Tuning an antibody Fv against GEO10372p1

The starting design is an antibody Fv that sits against a helical patch of GEO10372p1, a protein from the melanogaster group of fruit flies. All structures and binding effects here are model predictions, so experiments could show something different.

Target: MANYYYFDIKLKLRDPTAVALTPSLFRSCVLDALDSFFCEEKPTLEIVKFCAQQHRVIFRVPEQLHDMTRISIELIGHYQQIPCHFEILETSKSSLDFEKSIEKTVAVVSDD

Starting design: VH: QVQLQESGPGLVKPSETLSLTCTVSGFSDSSLLLHWVRQAPGKGLEWLGVIDSYGSTFYNTPFTSRLTISVDTSKNQFSLKLSSVTAADTAVYYCARTQSGVLDHWGQGTLVTVSS VL: EIVLTQSPDFQSVTPKEKVTITCRASQSVGIFLHWYQQKPDQSPKLLIKHNNELDSGIPSRFSGSGSGTDFTLTINSLEAEDAATYYCQQIKSGHFTFGQGTKLEIK

Co-folded model of the target and the binder:
């Protein structure tokens, strides 16, 4: 009866070319934060969708880790030793549609 | 344009509960981490804890038994309660916001004196 | 837990001189160390983030350097308004920790 929370996340860097976003490095970054901030030993974190060009990830965690994961994401200040910010675009108990999120993100980014 | 302002009684008796409010304005973003930091007269800064806009908290270890931080998102207000106070809790109390681990906006602080 | 130790605790300084303040972390924090300035009777103000990035509006006489466990805040050509207490800060293990502070006073 495990339920999941889905996170739609964008990595923001001062220089987007300073480091590559990869599924394995992203997963390690979030798991290390959960361990560091809440002492959670390597919980299940599953990447659902991933876009390196837009620095965008949809991932899920078990429902009981939702609040800890949200705080950990909000407190992460670096990715691969590069100053960063992870923006939480949406959370949901239902699987998120990456194509829908991409369309919304493109419209917002053109204003930025 | 983010503004933070602490308010509450300036004087609290020993053994009672210190209670403060931080009012936040100028935000269009619902994703907010708010911290409480204090500074005893002539001393350094001491982090007390953090709360997100969903009410999830994380407290500095020495305060876990006495500290409660809460949020009322409908009023953009954050509250701090510190129970069983002593003279050692006399300090200026700040609320501050973080983005990515950096405390980039601070309130002006409010002095709370614990005295009989 | 990570302890930040600043040096010196106090320094009497002369205008126009170069001043350096150090911060040592008990464990590596990479470049994720931040500096705050607190003038008398004021709230702290963000000065430098991520070791060496000046916050908006901060004069270029301020600079930060270091990495890992050893960090330095430098004020080139000190001005009278720089008399303040300076704090370093990090977040690891879910706890914001501050150094004990370095107070600068004008001679």
């Amino acid at each position: 009866m495990a339920n999941y929370y889905y996170f739609d996340i964008k990595l923001k860097l001062r220089d987007p070319t300073a480091v590559a976003l990869t599924p394995s490095l992203f997963r390690s970054c979030v798991l290390d934060a959960l361990d560091s901030f809440f002492c959670e030993e390597k919980p299940t974190l599953e990447i659902v969708k991933f876009c390196a060009q837009q620095h965008r990830v949809i991932f899920r965690v078990p429902e009981q880790l939702h609040d800890m994961t949200r705080i950990s994401i909000e407190l992460i200040g670096h990715y691969q030793q590069i100053p960063c910010h992870f923006e939480i675009l949406e959370t949901s108990k239902s699987s998120l549609d990456f194509e829908k999120s991409i369309e919304k993100t493109v419209a917002v980014v053109s204003d930025d | 344009q983010v503004q933070l302002q602490e308010s509450g009684p300036g004087l609290v008796k020993p053994s009672e509960t210190l209670s403060l409010t931080c009012t936040v304005s100028g935000f269009s973003d619902s994703s907010l981490l708010l911290h409480w930091v204090r500074q005893a007269p002539g001393k350094g800064l001491e982090w007390l804890g953090v709360i997100d806009s969903y009410g999830s908290t994380f407290y500095n270890t020495p305060f876990t038994s006495r500290l409660t931080i809460s949020v009322d998102t409908s009023k953009n207000q954050f509250s701090l309660k510190l129970s069983s106070v002593t003279a050692a809790d006399t300090a200026v109390y700040y609320c501050a916001r973080t983005q990515s681990g950096v405390l980039d906006h601070w309130g002006q602080g409010t002095l709370v004196t614990v005295s009989s | 837990e990570i302890v930040l130790t600043q040096s010196p605790d106090f320094q009497s300084v002369t205008p126009k001189e170069k001043v350096t303040i150090t911060c040592r972390a008990s464990q590596s924090v990479g470049i994720f160390l931040h500096w705050y300035q607190q003038k008398p009777d004021q709230s702290p103000k963000l000065l430098i983030k991520h070791n060496n990035e000046l916050d908006s509006g901060i004069p270029s006489r301020f600079s930060g350097s270091g990495s890992g466990t050893d960090f330095t805040l430098t004020i080139n050509s000190l001005e009278a308004e720089d008399a303040a207490t300076y704090y370093c800060q990090q977040i690891k293990s879910g706890h914001f920790t501050f150094g004990q502070g370095t107070k600068l006073e004008i001679k």

Numbering runs sequentially along each chain, and residues without a heavy-chain or light-chain label belong to the target. Heavy-chain D52 forms a salt bridge with R70 and rests against I71, close to the like-charged E74. Heavy-chain Y54 leans on R70, and heavy-chain S56 hydrogen-bonds to D67 and R70. Heavy-chain L33 covers E74 and L75, while light-chain I91 meets F37 and L75.

Computed against the starting design, heavy-chain S100M is flat for binding. Serine only grazes the target, while methionine reaches P83 and C84. The added contact brings no evident benefit, and the start remains the running best.

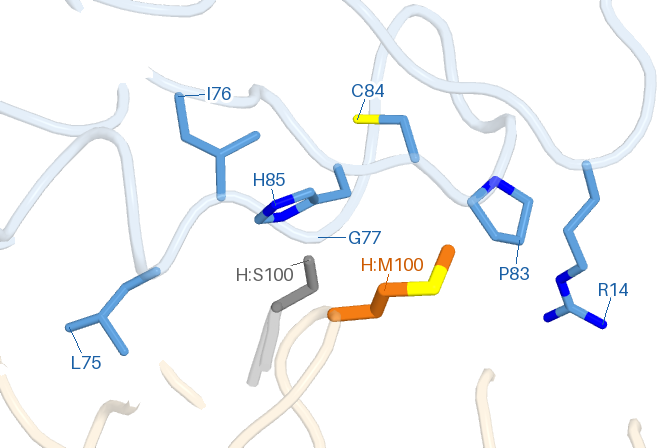
Heavy-chain S100M is shown near target P83 and C84, with the old side chain gray, the new one orange and target residues blue. Each close-up shows one of several predicted models, with close polar atoms joined by dashes; the text follows the consensus of the predictions, so the two can differ.

There is reason to expect that light-chain F32Y + G94D makes binding weaker. The original residues brush H78 and F37, respectively. The variant cannot be placed reliably, so contacts offer no explanation, and it is dropped.

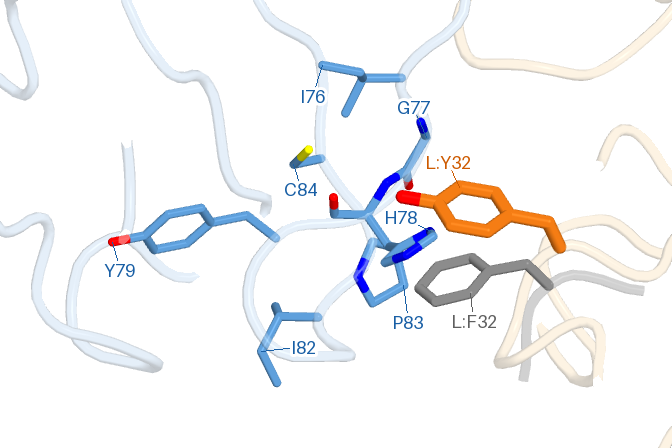
Light-chain F32Y is laid onto the earlier design's pose, near target G77, H78 and P83.

Model output for heavy-chain S100G + light-chain I91F + light-chain S93K shows essentially unaltered binding. Glycine skims the same surface as serine, phenylalanine keeps isoleucine's contacts with F37 and L75, and lysine hardly reaches S36. Little is gained or lost, and none is kept.

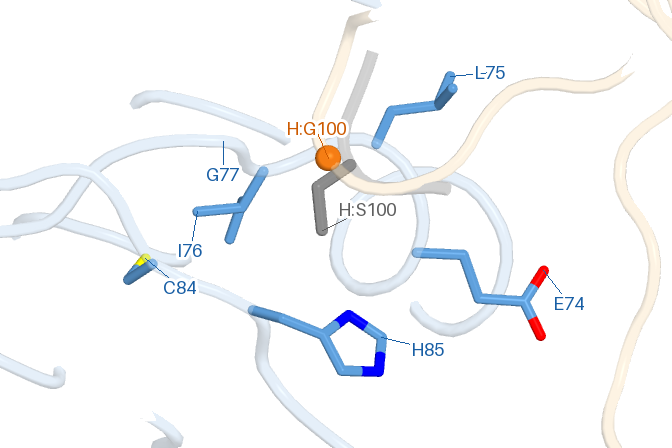
Heavy-chain S100G is shown near target E74, C84 and H85.

Next to the running best, the light-chain F32D variant is predicted to bind better. Where phenylalanine only brushes H78, aspartate hydrogen-bonds to it and settles against both G77 and H78. A small acceptor plausibly suits the histidine in this arrangement. Light-chain I31 also reaches H78, and heavy-chain D52 is no longer close to E74. This becomes the running best.

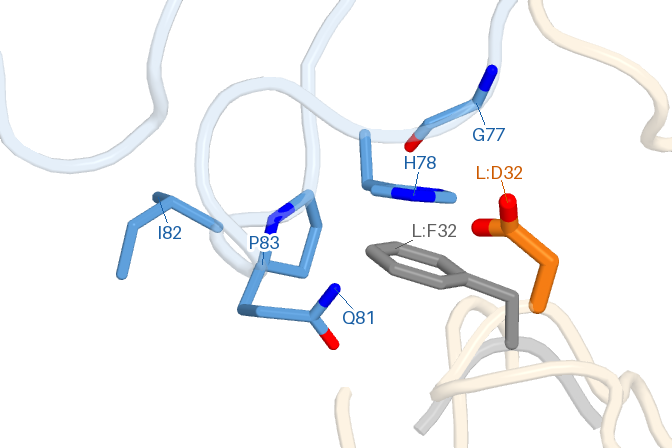
Light-chain F32D is shown near target G77 and H78.

As a variant of the running best, heavy-chain D52N + light-chain D32P is predicted to be a far weaker binder. No dependable pose emerges. Asparagine lacks the charge for the R70 salt bridge, and proline's side chain cannot hydrogen-bond to H78. Either loss could matter, and both changes are discarded.

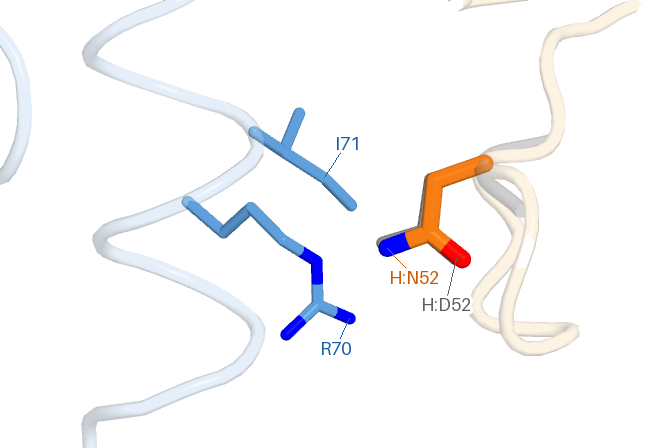
Heavy-chain D52N is laid onto the earlier design's pose, beside target R70 and I71.

Computed against the running best, heavy-chain S100N + light-chain D32Y + light-chain I91N is negative for binding. In the running best, heavy-chain S100 now hydrogen-bonds to H85 and the backbones of E74 and C84, whereas asparagine merely rests on G77. Tyrosine touches H78 without the hydrogen bond, and polar light-chain N91 largely gives up hydrophobic L75. With three contact points disturbed, no single change can be blamed, and the variant is dropped.

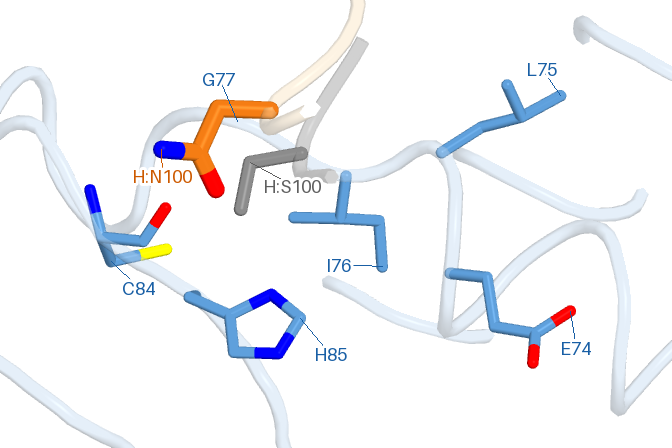
Heavy-chain S100N is shown near target E74, G77, C84 and H85.

Heavy-chain D29G can be expected to make binding neither stronger nor weaker. Neither residue holds a consistent target contact in this design, which fits the outcome. Aspartate stays.

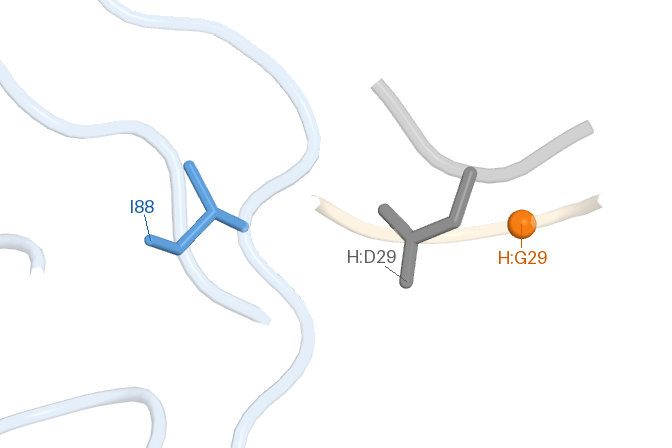
Heavy-chain D29G is shown with target I88.

Model output for heavy-chain S31N indicates improved binding. Serine's hydrogen bond to E74 gives way to asparagine lying against R70, and heavy-chain F58 gains contact with I71. Closer packing along this helix may outweigh the lost bond. The change is carried forward.

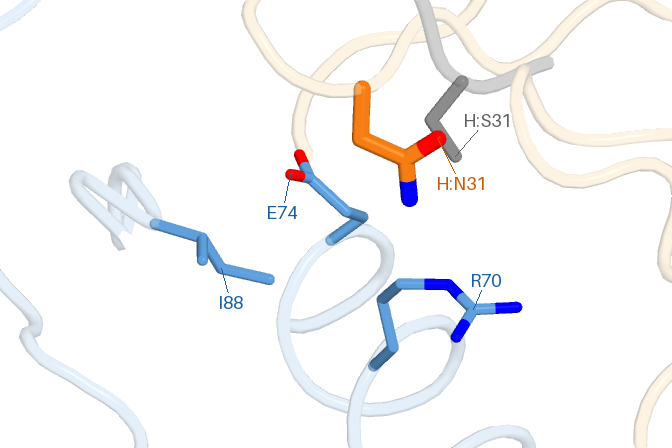
Heavy-chain S31N is shown near target R70 and E74.

Next to the running best, heavy-chain L33G + Y54V + T98V is predicted to bind far worse. Its placement is uncertain, so any explanation rests on the old contacts. Glycine removes the leucine covering E74 and L75, and valine replaces the ring against R70, while heavy-chain T98 has only a faint L75 contact to lose. Stripping away packing surface is a plausible cause, and the variant is set aside.

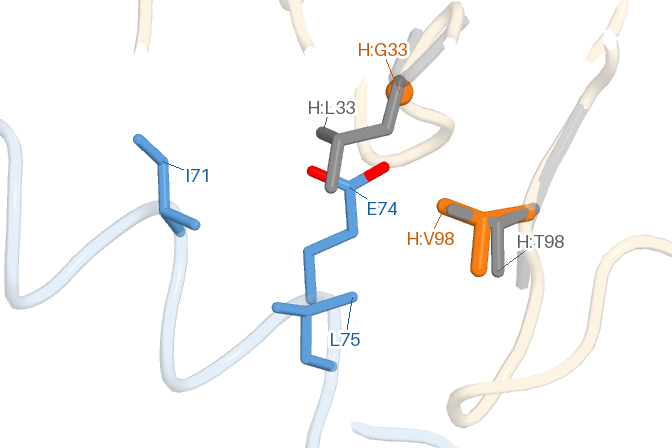
Heavy-chain L33G + T98V is shown with target I71, E74 and L75.

As a variant of the running best, light-chain G94A is modelled as an about equally effective binder. Glycine grazes S36 and F37, while alanine makes a backbone hydrogen bond with F37 and contacts F38. However, heavy-chain N31 leaves R70, and light-chain I31 and light-chain H50 leave P83. Gains and losses may cancel, and glycine stays.

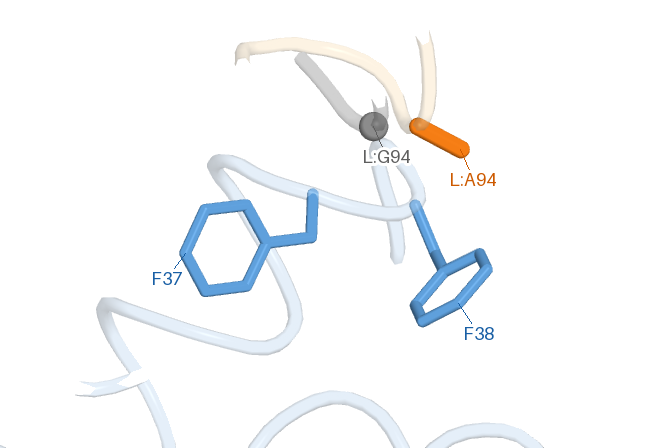
Light-chain G94A is shown beside target F37 and F38.

Computed against the running best, heavy-chain G26Y + S56G is flat for binding. Heavy-chain position 26 has no lasting target contact either way. Removing the serine costs its hydrogen bonds to D67 and R70, the pose shifts, and light-chain E53 loses a salt bridge with R14. The contacts do not explain why this is tolerated. Neither change is kept.

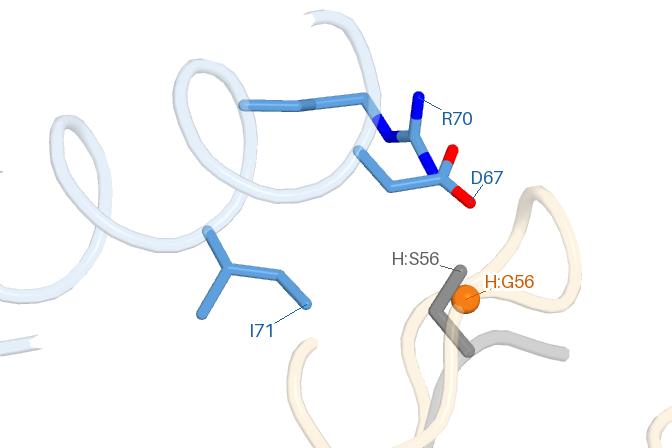
Heavy-chain S56G is shown near target D67, R70 and I71.

There is reason to expect that heavy-chain Q99H + light-chain S93K makes binding stronger. Histidine lies against H85 as glutamine does, and lysine retains a backbone hydrogen bond with S36. Elsewhere, heavy-chain L33 reaches I71 and heavy-chain G101 forms a backbone hydrogen bond with E74, although light-chain contacts with P83 are lost and heavy-chain D29 nears the like-charged E87. The benefit may come indirectly, from how the loops settle. Both changes join the running best.

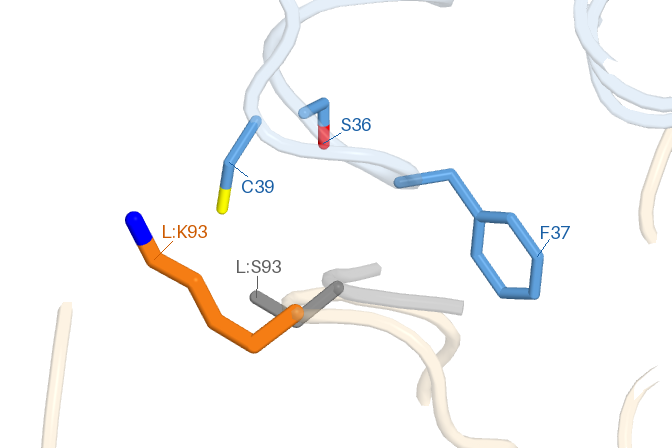
Light-chain S93K is shown near target S36 and F37.

Model output for heavy-chain S56N + S100G shows severely impaired binding. Asparagine still touches D67 but loses the hydrogen bonds to D67 and R70, and glycine loses those to C84 and H85. The salt bridge from heavy-chain D52 and the backbone bond from heavy-chain G101 also disappear. The same glycine was tolerated in an earlier combination, perhaps because serine had yet to form its bonds. The variant is discarded.

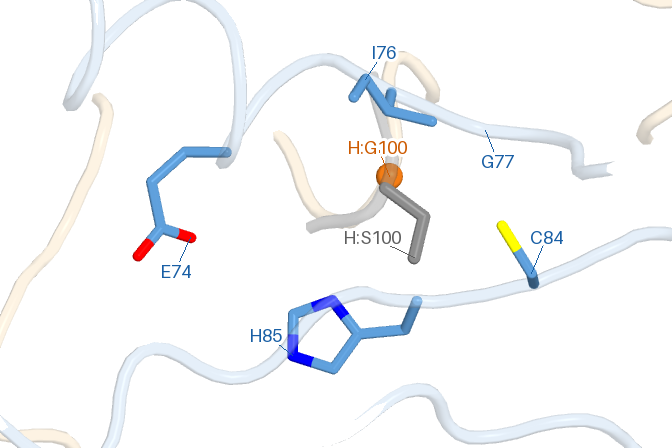
Heavy-chain S100G is shown with target E74, G77, C84 and H85.

Next to the running best, heavy-chain S30R + heavy-chain S56A + light-chain D32Y is predicted to bind better. Arginine trades serine's hydrogen bond to the I88 backbone for one to the L89 backbone, and also lies along L89. Alanine keeps contact with D67 without hydrogen bonds. Light-chain D32 by now only grazes H78, whereas tyrosine meets aromatic F37, and light-chain K92 gains contact with S36. Broader packing may explain the gain, and all three changes go forward together.

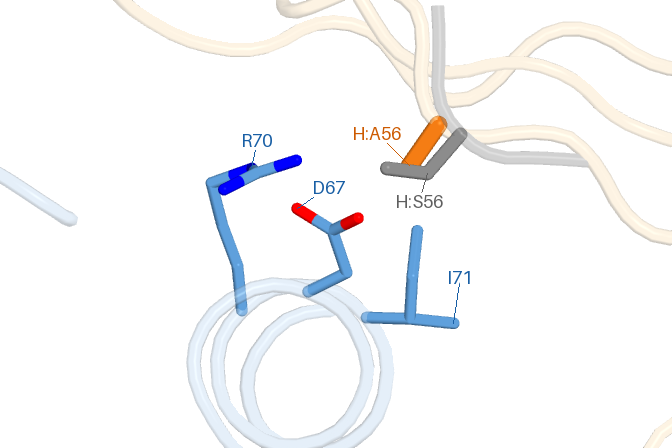
Heavy-chain S56A is shown near target D67, R70 and I71.

As a variant of the running best, heavy-chain R30W is expected to be a weaker binder. Tryptophan rests on E90 and gives up both the packing and the hydrogen bond at L89. This single change suggests that the strand prefers a long, flexible hydrogen-bond donor to a bulky ring. Arginine stays.

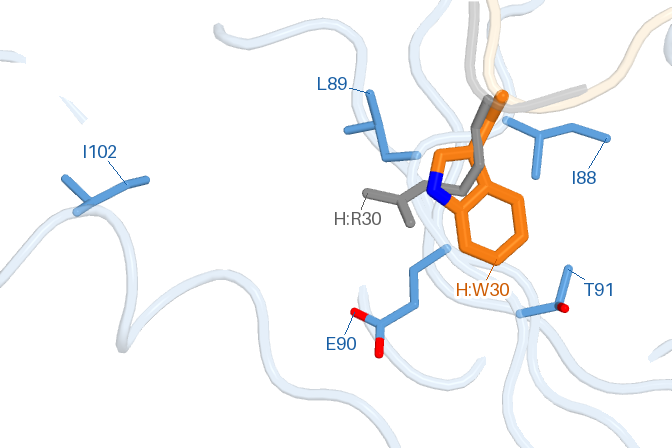
Heavy-chain R30W is shown near target L89 and E90.

Computed against the running best, light-chain Y32M is flat for binding. Methionine meets F37 as tyrosine does, suggesting that this contact needs no aromatic ring. Heavy-chain R30 gains contact with E90 while light-chain K92 loses S36. Tyrosine is retained.

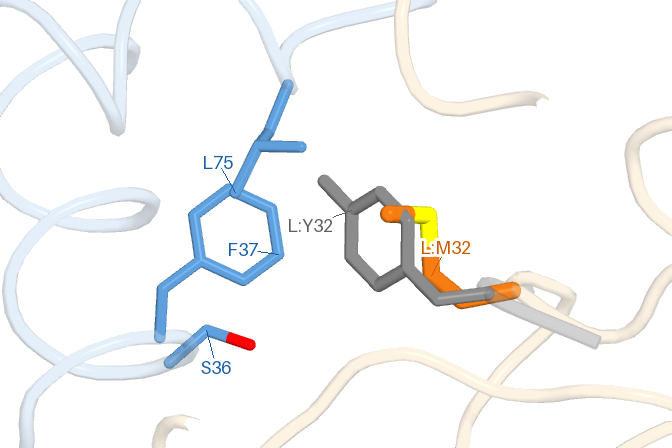
Light-chain Y32M is shown near target S36, F37 and L75.

Heavy-chain L32N + light-chain I91V can be expected to make binding stronger. Heavy-chain position 32 has no consistent contact before or after, and valine keeps isoleucine's hold on F37 and L75. Heavy-chain D29, however, now hydrogen-bonds to H85 and lies against E87, despite the negative charges of E74 and E87. Heavy-chain R30 loses its L89 packing, and heavy-chain S100 a backbone bond with E74. A resettling of the first heavy-chain loop may be responsible, though neither change is isolated. This becomes the running best.

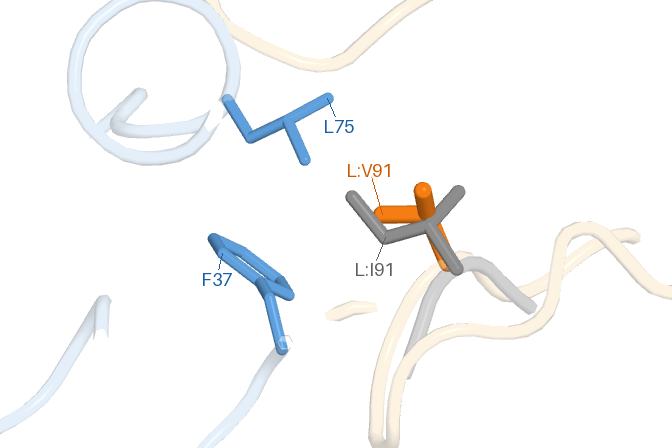
Light-chain I91V is shown beside target F37 and L75.

Model output for heavy-chain D29L + A56S + F58I shows greatly impaired binding. Leucine abandons aspartate's contacts with H85 and E87, and isoleucine reaches only F38 where phenylalanine spans F38 and I71. Heavy-chain S100 also loses its bond to C84. Serine regains a hydrogen bond to D67, and new bonds form elsewhere to I88 and T91, but these apparently cannot compensate. The variant is dropped.

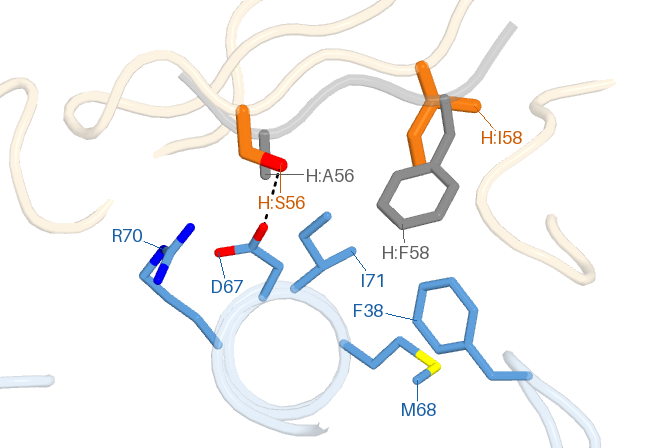
Heavy-chain F58I + A56S is shown near target F38, D67 and I71.

The overall best design carries heavy-chain S30R + S31N + L32N + S56A + Q99H and light-chain F32Y + I91V + S93K. It is predicted to bind far better than the start, with a confidently modelled interface.

Final design: VH: QVQLQESGPGLVKPSETLSLTCTVSGFSDRNNLLHWVRQAPGKGLEWLGVIDSYGATFYNTPFTSRLTISVDTSKNQFSLKLSSVTAADTAVYYCARTHSGVLDHWGQGTLVTVSS VL: EIVLTQSPDFQSVTPKEKVTITCRASQSVGIYLHWYQQKPDQSPKLLIKHNNELDSGIPSRFSGSGSGTDFTLTINSLEAEDAATYYCQQVKKGHFTFGQGTKLEIK

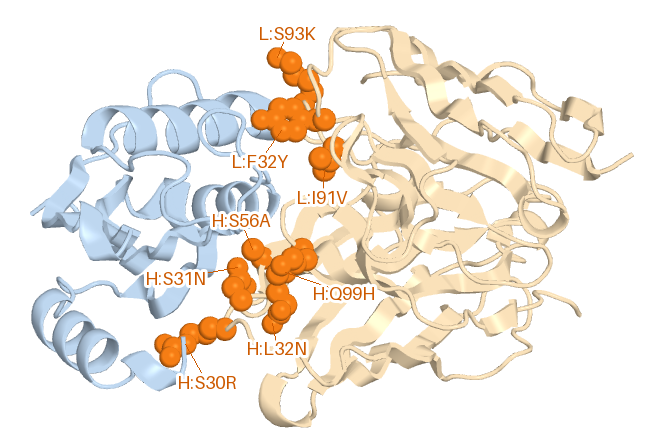
The whole final complex is shown with the target pale blue, the binder pale orange and the side chains that differ from the start as orange spheres.

The predictions favor hydrophobic cover over target F37, F38, I71 and L75, supplied by heavy-chain L33, heavy-chain F58, light-chain V91 and light-chain F96. Beside this patch, R70 is paired with an acid at heavy-chain position 52 and a ring at heavy-chain position 54, while a small residue suffices at heavy-chain position 56. Light-chain position 32 depends on its setting, taking aspartate when it engages H78, and tyrosine or methionine when it meets F37.

Along target C84 to L89, the predictions favor polar partners: heavy-chain R30 for the L89 backbone, heavy-chain S100 for C84 and H85, and heavy-chain D29 and heavy-chain H99 around H85. They also prefer asparagine to serine at heavy-chain position 31, next to E74. They disfavor tryptophan at heavy-chain position 30, and combinations that strip the hydrophobic cover, neutralize the partner of R70 or remove established hydrogen bonds around H85. A position that tolerates change in one design can become engaged in the next, so its contacts deserve a fresh look each time.